Biochemist: The target is a nucleotidyltransferase domain-containing protein from Thermoprotei.

Target sequence: MSINYYEVELEKVKEAVREVLEKYDYILIAVIFGSVLRRRIVRDVDIGIITSRPLAFRELTEIASQLEEKLSVEIDIVPLEEAPPLLRYKALSEGLIVINRDPKKYHYLLSEAFMELNDFEISLKMASKKPGVQ

Starting minibinder: SEEIEKEFEESVEELLEILKVSPEEFKKQMHEMIVKYIDKMDDEMLEKAADKLISAYFEYKAQ

Here is the predicted structure of the unmutated complex.
Amino acid sequence: MSINYYEVELEKVKEAVREVLEKYDYILIAVIFGSVLRRRIVRDVDIGIITSRPLAFRELTEIASQLEEKLSVEIDIVPLEEAPPLLRYKALSEGLIVINRDPKKYHYLLSEAFMELNDFEISLKMASKKPGVQ
Amino acid sequence: SEEIEKEFEESVEELLEILKVSPEEFKKQMHEMIVKYIDKMDDEMLEKAADKLISAYFEYKAQ
């Protein structure tokens, strides 16, 4: 069994993501989140999006394919409004903002996700902030 | 305006007091405050307040 790992540079990822995604007017907010924010060697790059309309699976895979071609790394596109509250909160609170066409919607969704977190989810979030472990 | 900014700052301070009594009410009222001021307040001020309030919550939960 082989495991694919990619060496990435965050600034190059940021530039490529902005260049590709800004062409789509329906993408209101795009963030880079997950392990790429902390490591240069990753299994994939997670990108959260908030859109002006729901996207079909085919639209999501097309965006991912364009980024994969440009970056030579597996891309996971996450529609944040459909994501569980903890994932949406982590992406919006910790993510590197690449596109923000709707700052008011950003604040609304961040505070809404925070409100919806329960004590178990808060404990998981606090545990993930421990330095050098995990 | 200056009146709205003062009202907003007072709301932030009230929320910090609510946190000491009811953390769940704090989360609900924080969201309600964001909604109330979202069209009235500068985006930078909203971001700063949200960061302050959320940070206070995590500090409280860490005790």

Structural biologist: All structures and binding effects here come from computation, not measurement.

Biochemist: Estimate whether the binder edits V35P and F58N improve, impair or maintain binding.

Structural biologist: They likely impair it severely, leaving no reliable pose. V35, in helix 2, rests on target Y108, while F58, in helix 3, lies against target Y89, F114, I122, K125 and M126. Proline may disrupt the helix, and asparagine is small and polar for that largely hydrophobic patch.

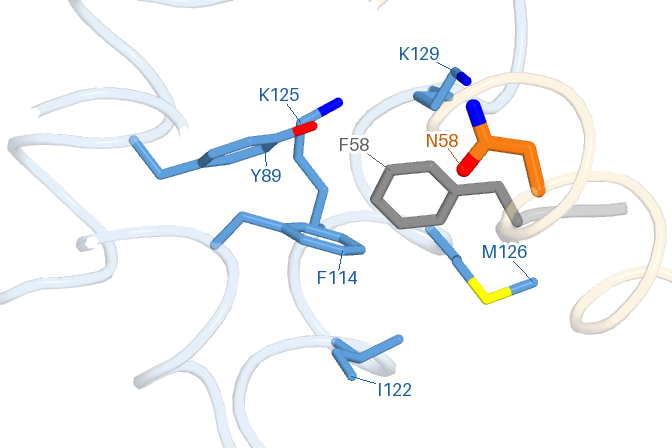
F58N overlaid on the earlier pose near target Y89, F114 and I122, with the old side chain gray, the new orange and target residues blue. Throughout, dashed lines are the polar contacts of just the one model drawn; the text goes by what most predictions agree on, which may be fewer bonds.

Biochemist: What do I38R and A62P do to affinity?

Structural biologist: Predicted affinity falls far below the incumbent's, with no dependable placement. I38, in helix 2, touches target K104 and Y108, so arginine could bring like charges together. A62 only grazes target M126, but proline may unsettle the end of helix 3.

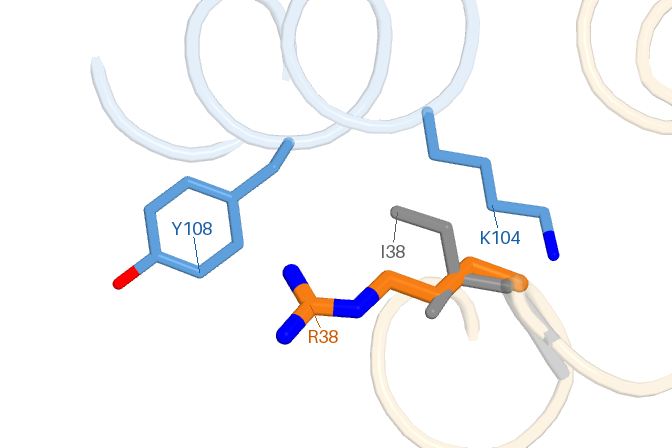
I38R overlaid on the earlier pose beside target K104 and Y108.

Biochemist: Do F26Y and Y57F reduce binding?

Structural biologist: Yes, sharply in the prediction, and the docking becomes uncertain. F26, in helix 2, brushes target F114; Y57, in helix 3, meets target F114 and I122. One gains a hydroxyl and the other loses one, and the contacts don't explain so large an effect.

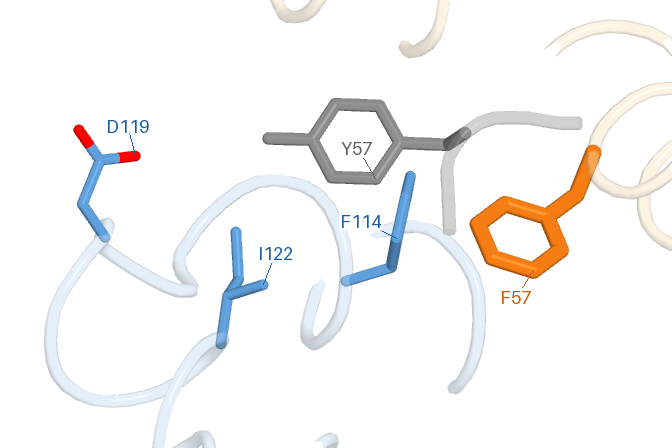
Y57F overlaid on the earlier pose near target F114, D119 and I122.

Biochemist: How would you judge S22D with E47F?

Structural biologist: Binding is likely much weaker, with no trustworthy pose. S22 sits in a loop without lasting target contact, whereas E47, in helix 3, lies against target H107. A bulky ring may fit poorly there, though the loop edit could also matter.

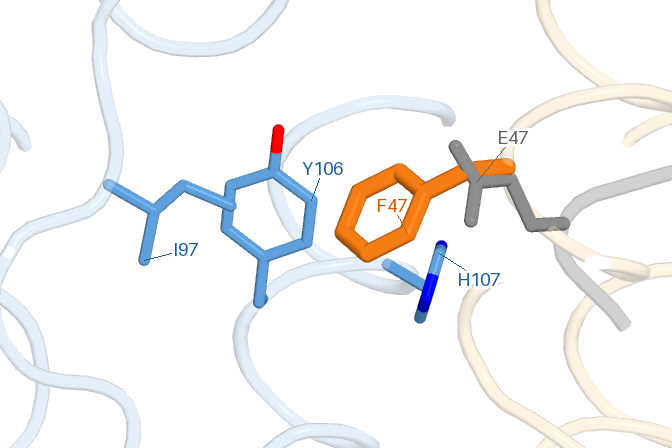
E47F beside target I97, Y106 and H107.

Biochemist: What happens to affinity with K27M and H31Y?

Structural biologist: Computed affinity drops steeply, and no clear pose emerges. Both sit in helix 2. K27 lies across target F114 and M115 and hydrogen-bonds to the target's L117 backbone. H31 nestles among target Y108, S111, E112 and M115, hydrogen-bonding to S111 and the E112 backbone. Methionine cannot replace lysine's bond, and tyrosine probably misses histidine's geometry.

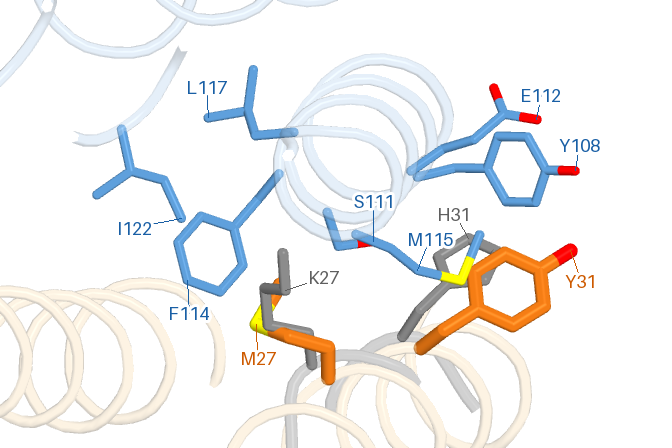
H31Y and K27M overlaid on the earlier pose near target S111, E112, M115 and L117.

Biochemist: Do H31Q and L46K weaken binding?

Structural biologist: Yes, greatly, by prediction, and the binder's position is unresolved. Glutamine can hydrogen-bond but lacks H31's flat ring. In helix 3, lysine puts a charge where L46 offers target H107 a nonpolar surface. Either could be responsible.

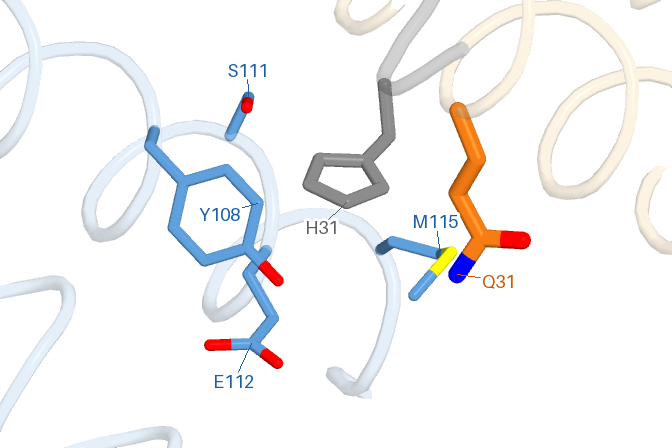
H31Q overlaid on the earlier pose among target Y108, S111, E112 and M115.

Biochemist: Give me your estimate for E47Y with F58M.

Structural biologist: They likely impair binding badly, without a convincing pose. Tyrosine again places a large ring by target H107. Methionine keeps position 58 hydrophobic, but may not cover target Y89, F114 and I122 as phenylalanine does.

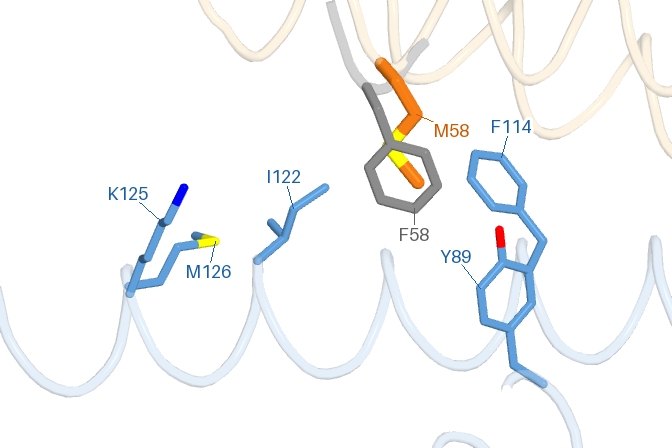
F58M among target Y89, F114, I122, K125 and M126.

Biochemist: What do K27F and E47T do to affinity?

Structural biologist: They lower modelled affinity considerably and leave the placement in doubt. Phenylalanine cannot supply K27's hydrogen bond to target L117. Threonine shortens the side chain facing target H107, and its branching is less favorable in a helix.

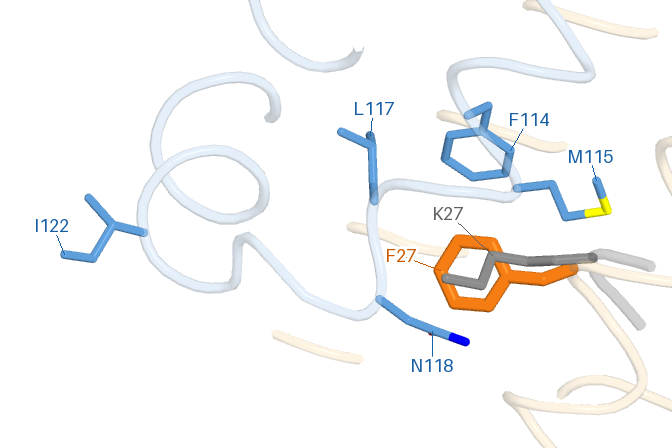
K27F near target F114, M115 and L117.

Biochemist: Do K28S and F58D reduce binding?

Structural biologist: Yes, a large loss is predicted, with no settled pose. Serine offers less surface than K28, in helix 2, lays on target M115. Aspartate puts a charge into F58's mostly nonpolar site, which plausibly costs more.

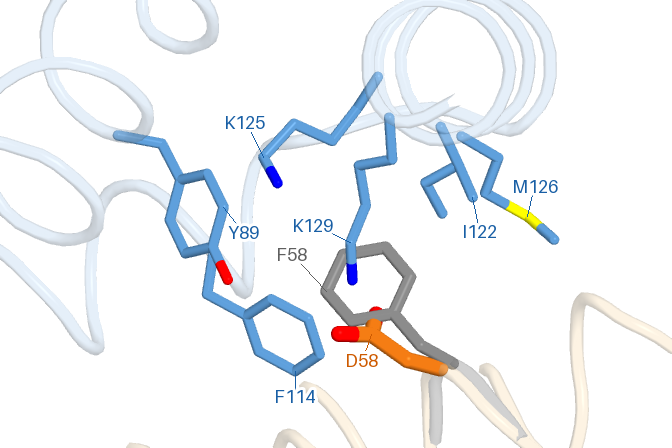
F58D overlaid on the earlier pose near target Y89, F114, I122 and M126.

Biochemist: Estimate the effect of M30F with E47K.

Structural biologist: They likely improve binding greatly, and this candidate becomes the incumbent. M30, in helix 2, touches only target F114; F30 reaches target S111 too, and binder F26 now sits firmly against F114. That suggests a better-filled aromatic cluster. K47 only skims target H107, so E47's packing seems dispensable. Neither edit can take sole credit.

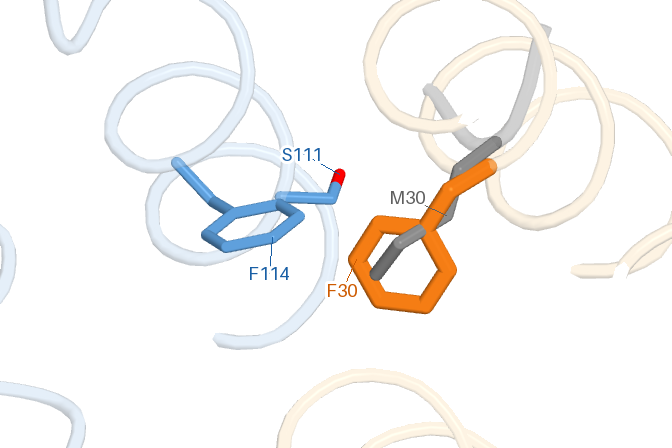
M30F against target S111 and F114.

Biochemist: How does affinity respond to E24V and F30R?

Structural biologist: It is predicted to fall far below the new incumbent's, with no reliable docking. Removing E24, in helix 2, should ease repulsion from target D119. But arginine replaces the ring against target S111 and F114 with a charged chain, which may outweigh any relief.

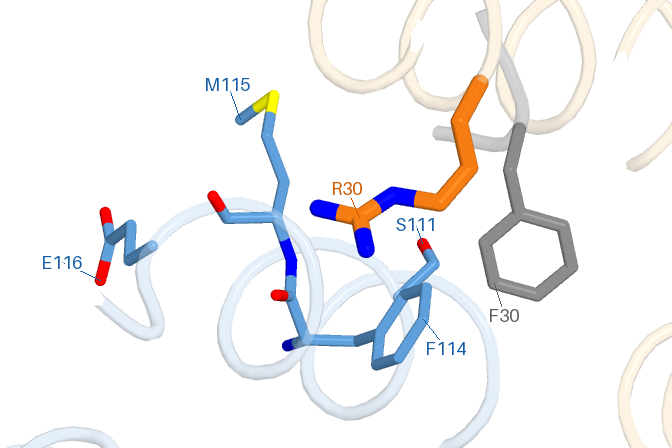
F30R overlaid on the earlier pose near target S111, F114 and M115.

Biochemist: Do H31W and F58L cost any binding?

Structural biologist: Yes, a great deal in the model, and the pose is uncertain. Tryptophan may crowd H31's site between target Y108 and M115, while leucine offers less surface than F58 to target F114, I122 and M126.

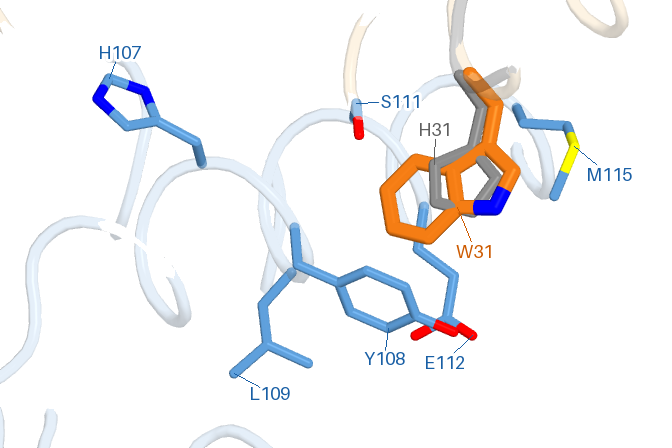
H31W overlaid on the earlier pose among target Y108, S111, E112 and M115.

Biochemist: What is your estimate for K27Y with D43R?

Structural biologist: Binding likely suffers heavily, with no credible placement. D43, in helix 3, touches target P103 and makes a backbone hydrogen bond with target H107. Arginine adds bulk and reverses the charge near target K104, while tyrosine probably cannot reproduce K27's bond to target L117.

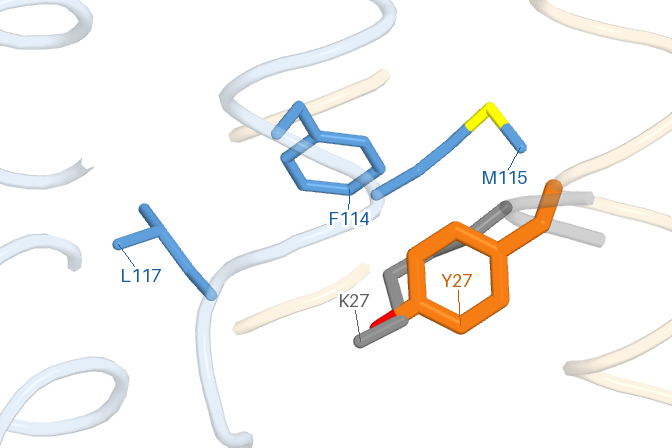
K27Y beside target F114, M115 and L117.

Biochemist: What do F26K and K27T do to affinity?

Structural biologist: Expected affinity plunges, and no firm pose remains. Lysine removes F26's ring from target F114, and threonine is probably too short to span target M115 and reach L117 as K27 does.

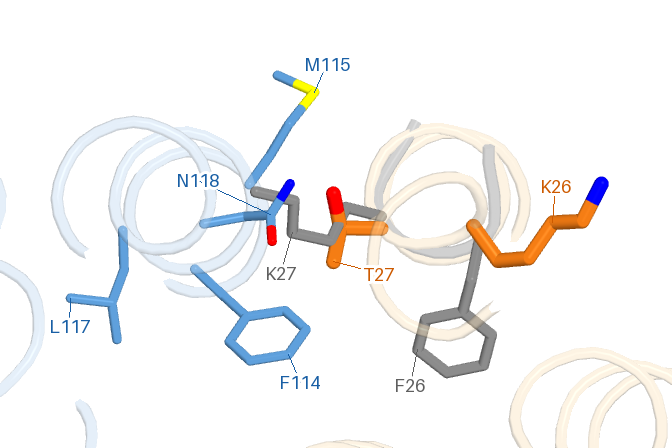
K27T and F26K near target F114, M115 and L117.

Biochemist: Do K6E and K47F reduce binding?

Structural biologist: Yes, the predicted reduction is large. Position 6, in helix 1, has no stable target contact before or after. K47 just brushes target H107, whereas F47 lies against target I97, Y106 and H107. The added contacts don't explain the loss: the ring may disturb the fit, or K6E may affect the binder's fold.

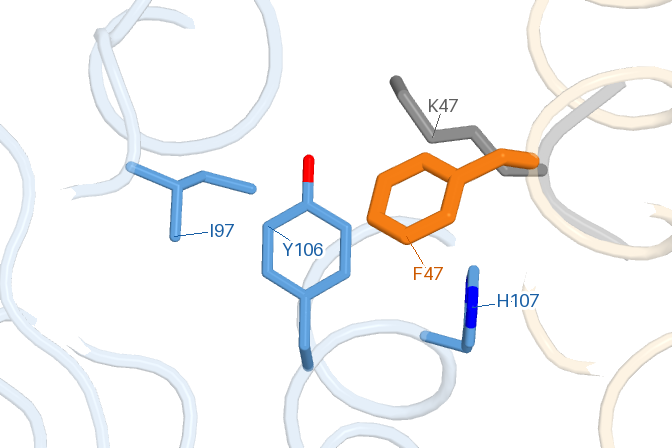
K47F against target I97, Y106 and H107.

Biochemist: How would you judge D43S with I54T?

Structural biologist: They likely impair binding substantially. S43 gives up D43's contacts with target P103 and H107. I54, in helix 3, sits against target Y89 and F114, but the smaller, polar T54 only grazes target F114, M115 and N118. Binder F58 also loses target M126, suggesting that helix 3 is less well seated.

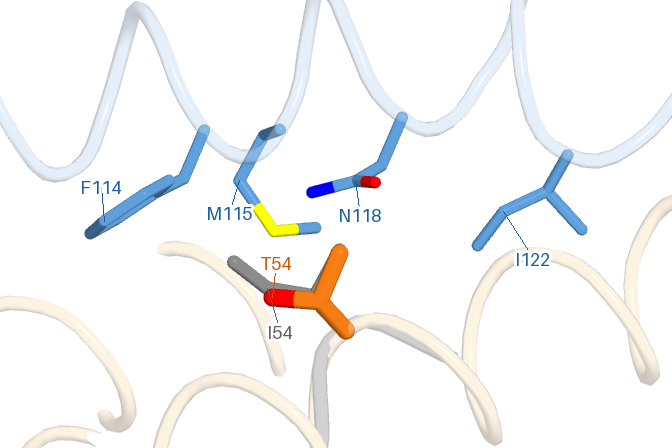
I54T near target F114, M115 and N118, with the old binder overlaid on the new pose.

Biochemist: Where do F30D and D43Y leave affinity?

Structural biologist: Much lower, by prediction, and without a dependable pose. Aspartate replaces F30's broad contact on target S111 and F114 with a small charged group. Tyrosine may be too bulky for D43's place by target P103 and H107.

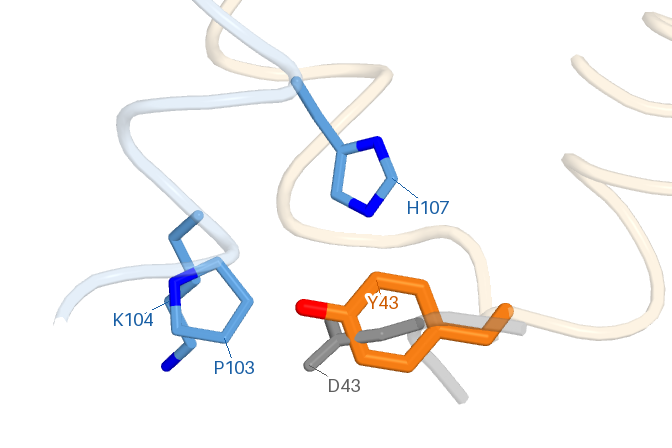
D43Y overlaid on the earlier pose near target P103, K104 and H107.

Biochemist: Do K28I and K47S reduce binding?

Structural biologist: No, predicted binding increases, and this candidate becomes the incumbent. I28 rests on target M115 as K28 did, and S47, like K47, scarcely meets target H107. Isoleucine may be a better nonpolar partner for methionine, but the contacts are unchanged and neither edit is isolated.

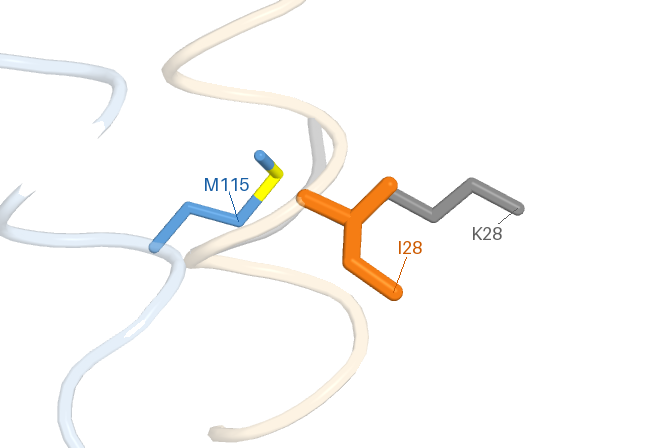
K28I against target M115.

Biochemist: Estimate the effect of K27R with K61Y.

Structural biologist: They likely impair binding. R27 keeps the contact with target F114 and hydrogen-bonds to the backbone of target F114, M115 and L117, but loses K27's packing on M115. Y61, in helix 3, touches target M126 just as K61 does, while binder F58 loses target I122. The lost packing may outweigh the extra hydrogen bonds.

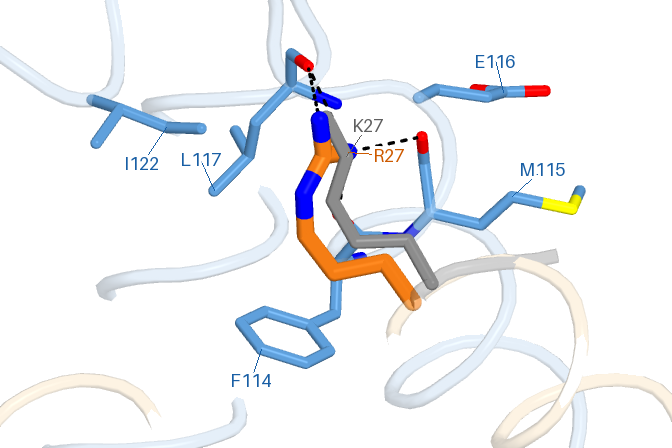
K27R near target F114, M115 and L117.

Biochemist: Which design comes out best overall?

Structural biologist: The one carrying K28I, M30F and E47S. It has a confidently modelled interface and is predicted to bind far better than the start.

Final sequence: SEEIEKEFEESVEELLEILKVSPEEFKIQFHEMIVKYIDKMDDEMLSKAADKLISAYFEYKAQ

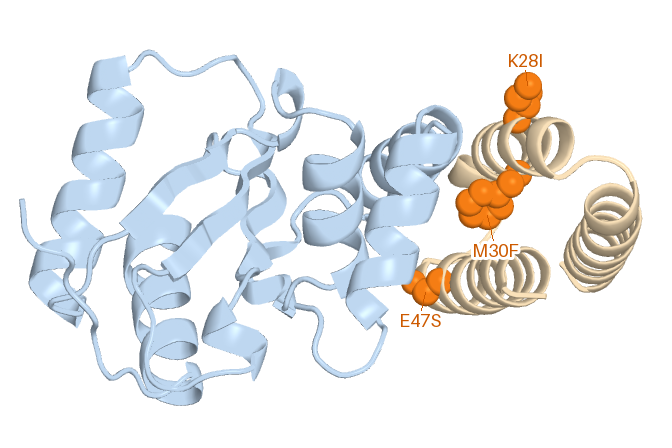
The final complex, with the target pale blue, the binder pale orange and side chains that differ from the start as orange spheres.

Biochemist: So what does this target want from a binder?

Structural biologist: The predictions favor hydrophobic coverage from helices 2 and 3, centered on target F114. Binder F26, F30, I54, Y57 and F58 surround it, with F58 extending to target I122, K125 and M126. Binder I28 covers target M115, while I34, V35, I38 and L46 line the stretch around target K104, H107 and Y108.

They also favor keeping particular polar side chains: binder K27 for the target's L117 backbone, H31 for target S111 and E112, and D43 for target H107. In the final model, binder D39 also forms a salt bridge with target K104. Position 47 needs little contact, and both serine and lysine appear in improved candidates.

The predictions discourage aromatics at 47, charges at 26, 30 or 58, prolines in the contacting helices, and even conservative replacements at 27, 31 or 58. Because the edits come in pairs, each warning is an inference about a single position.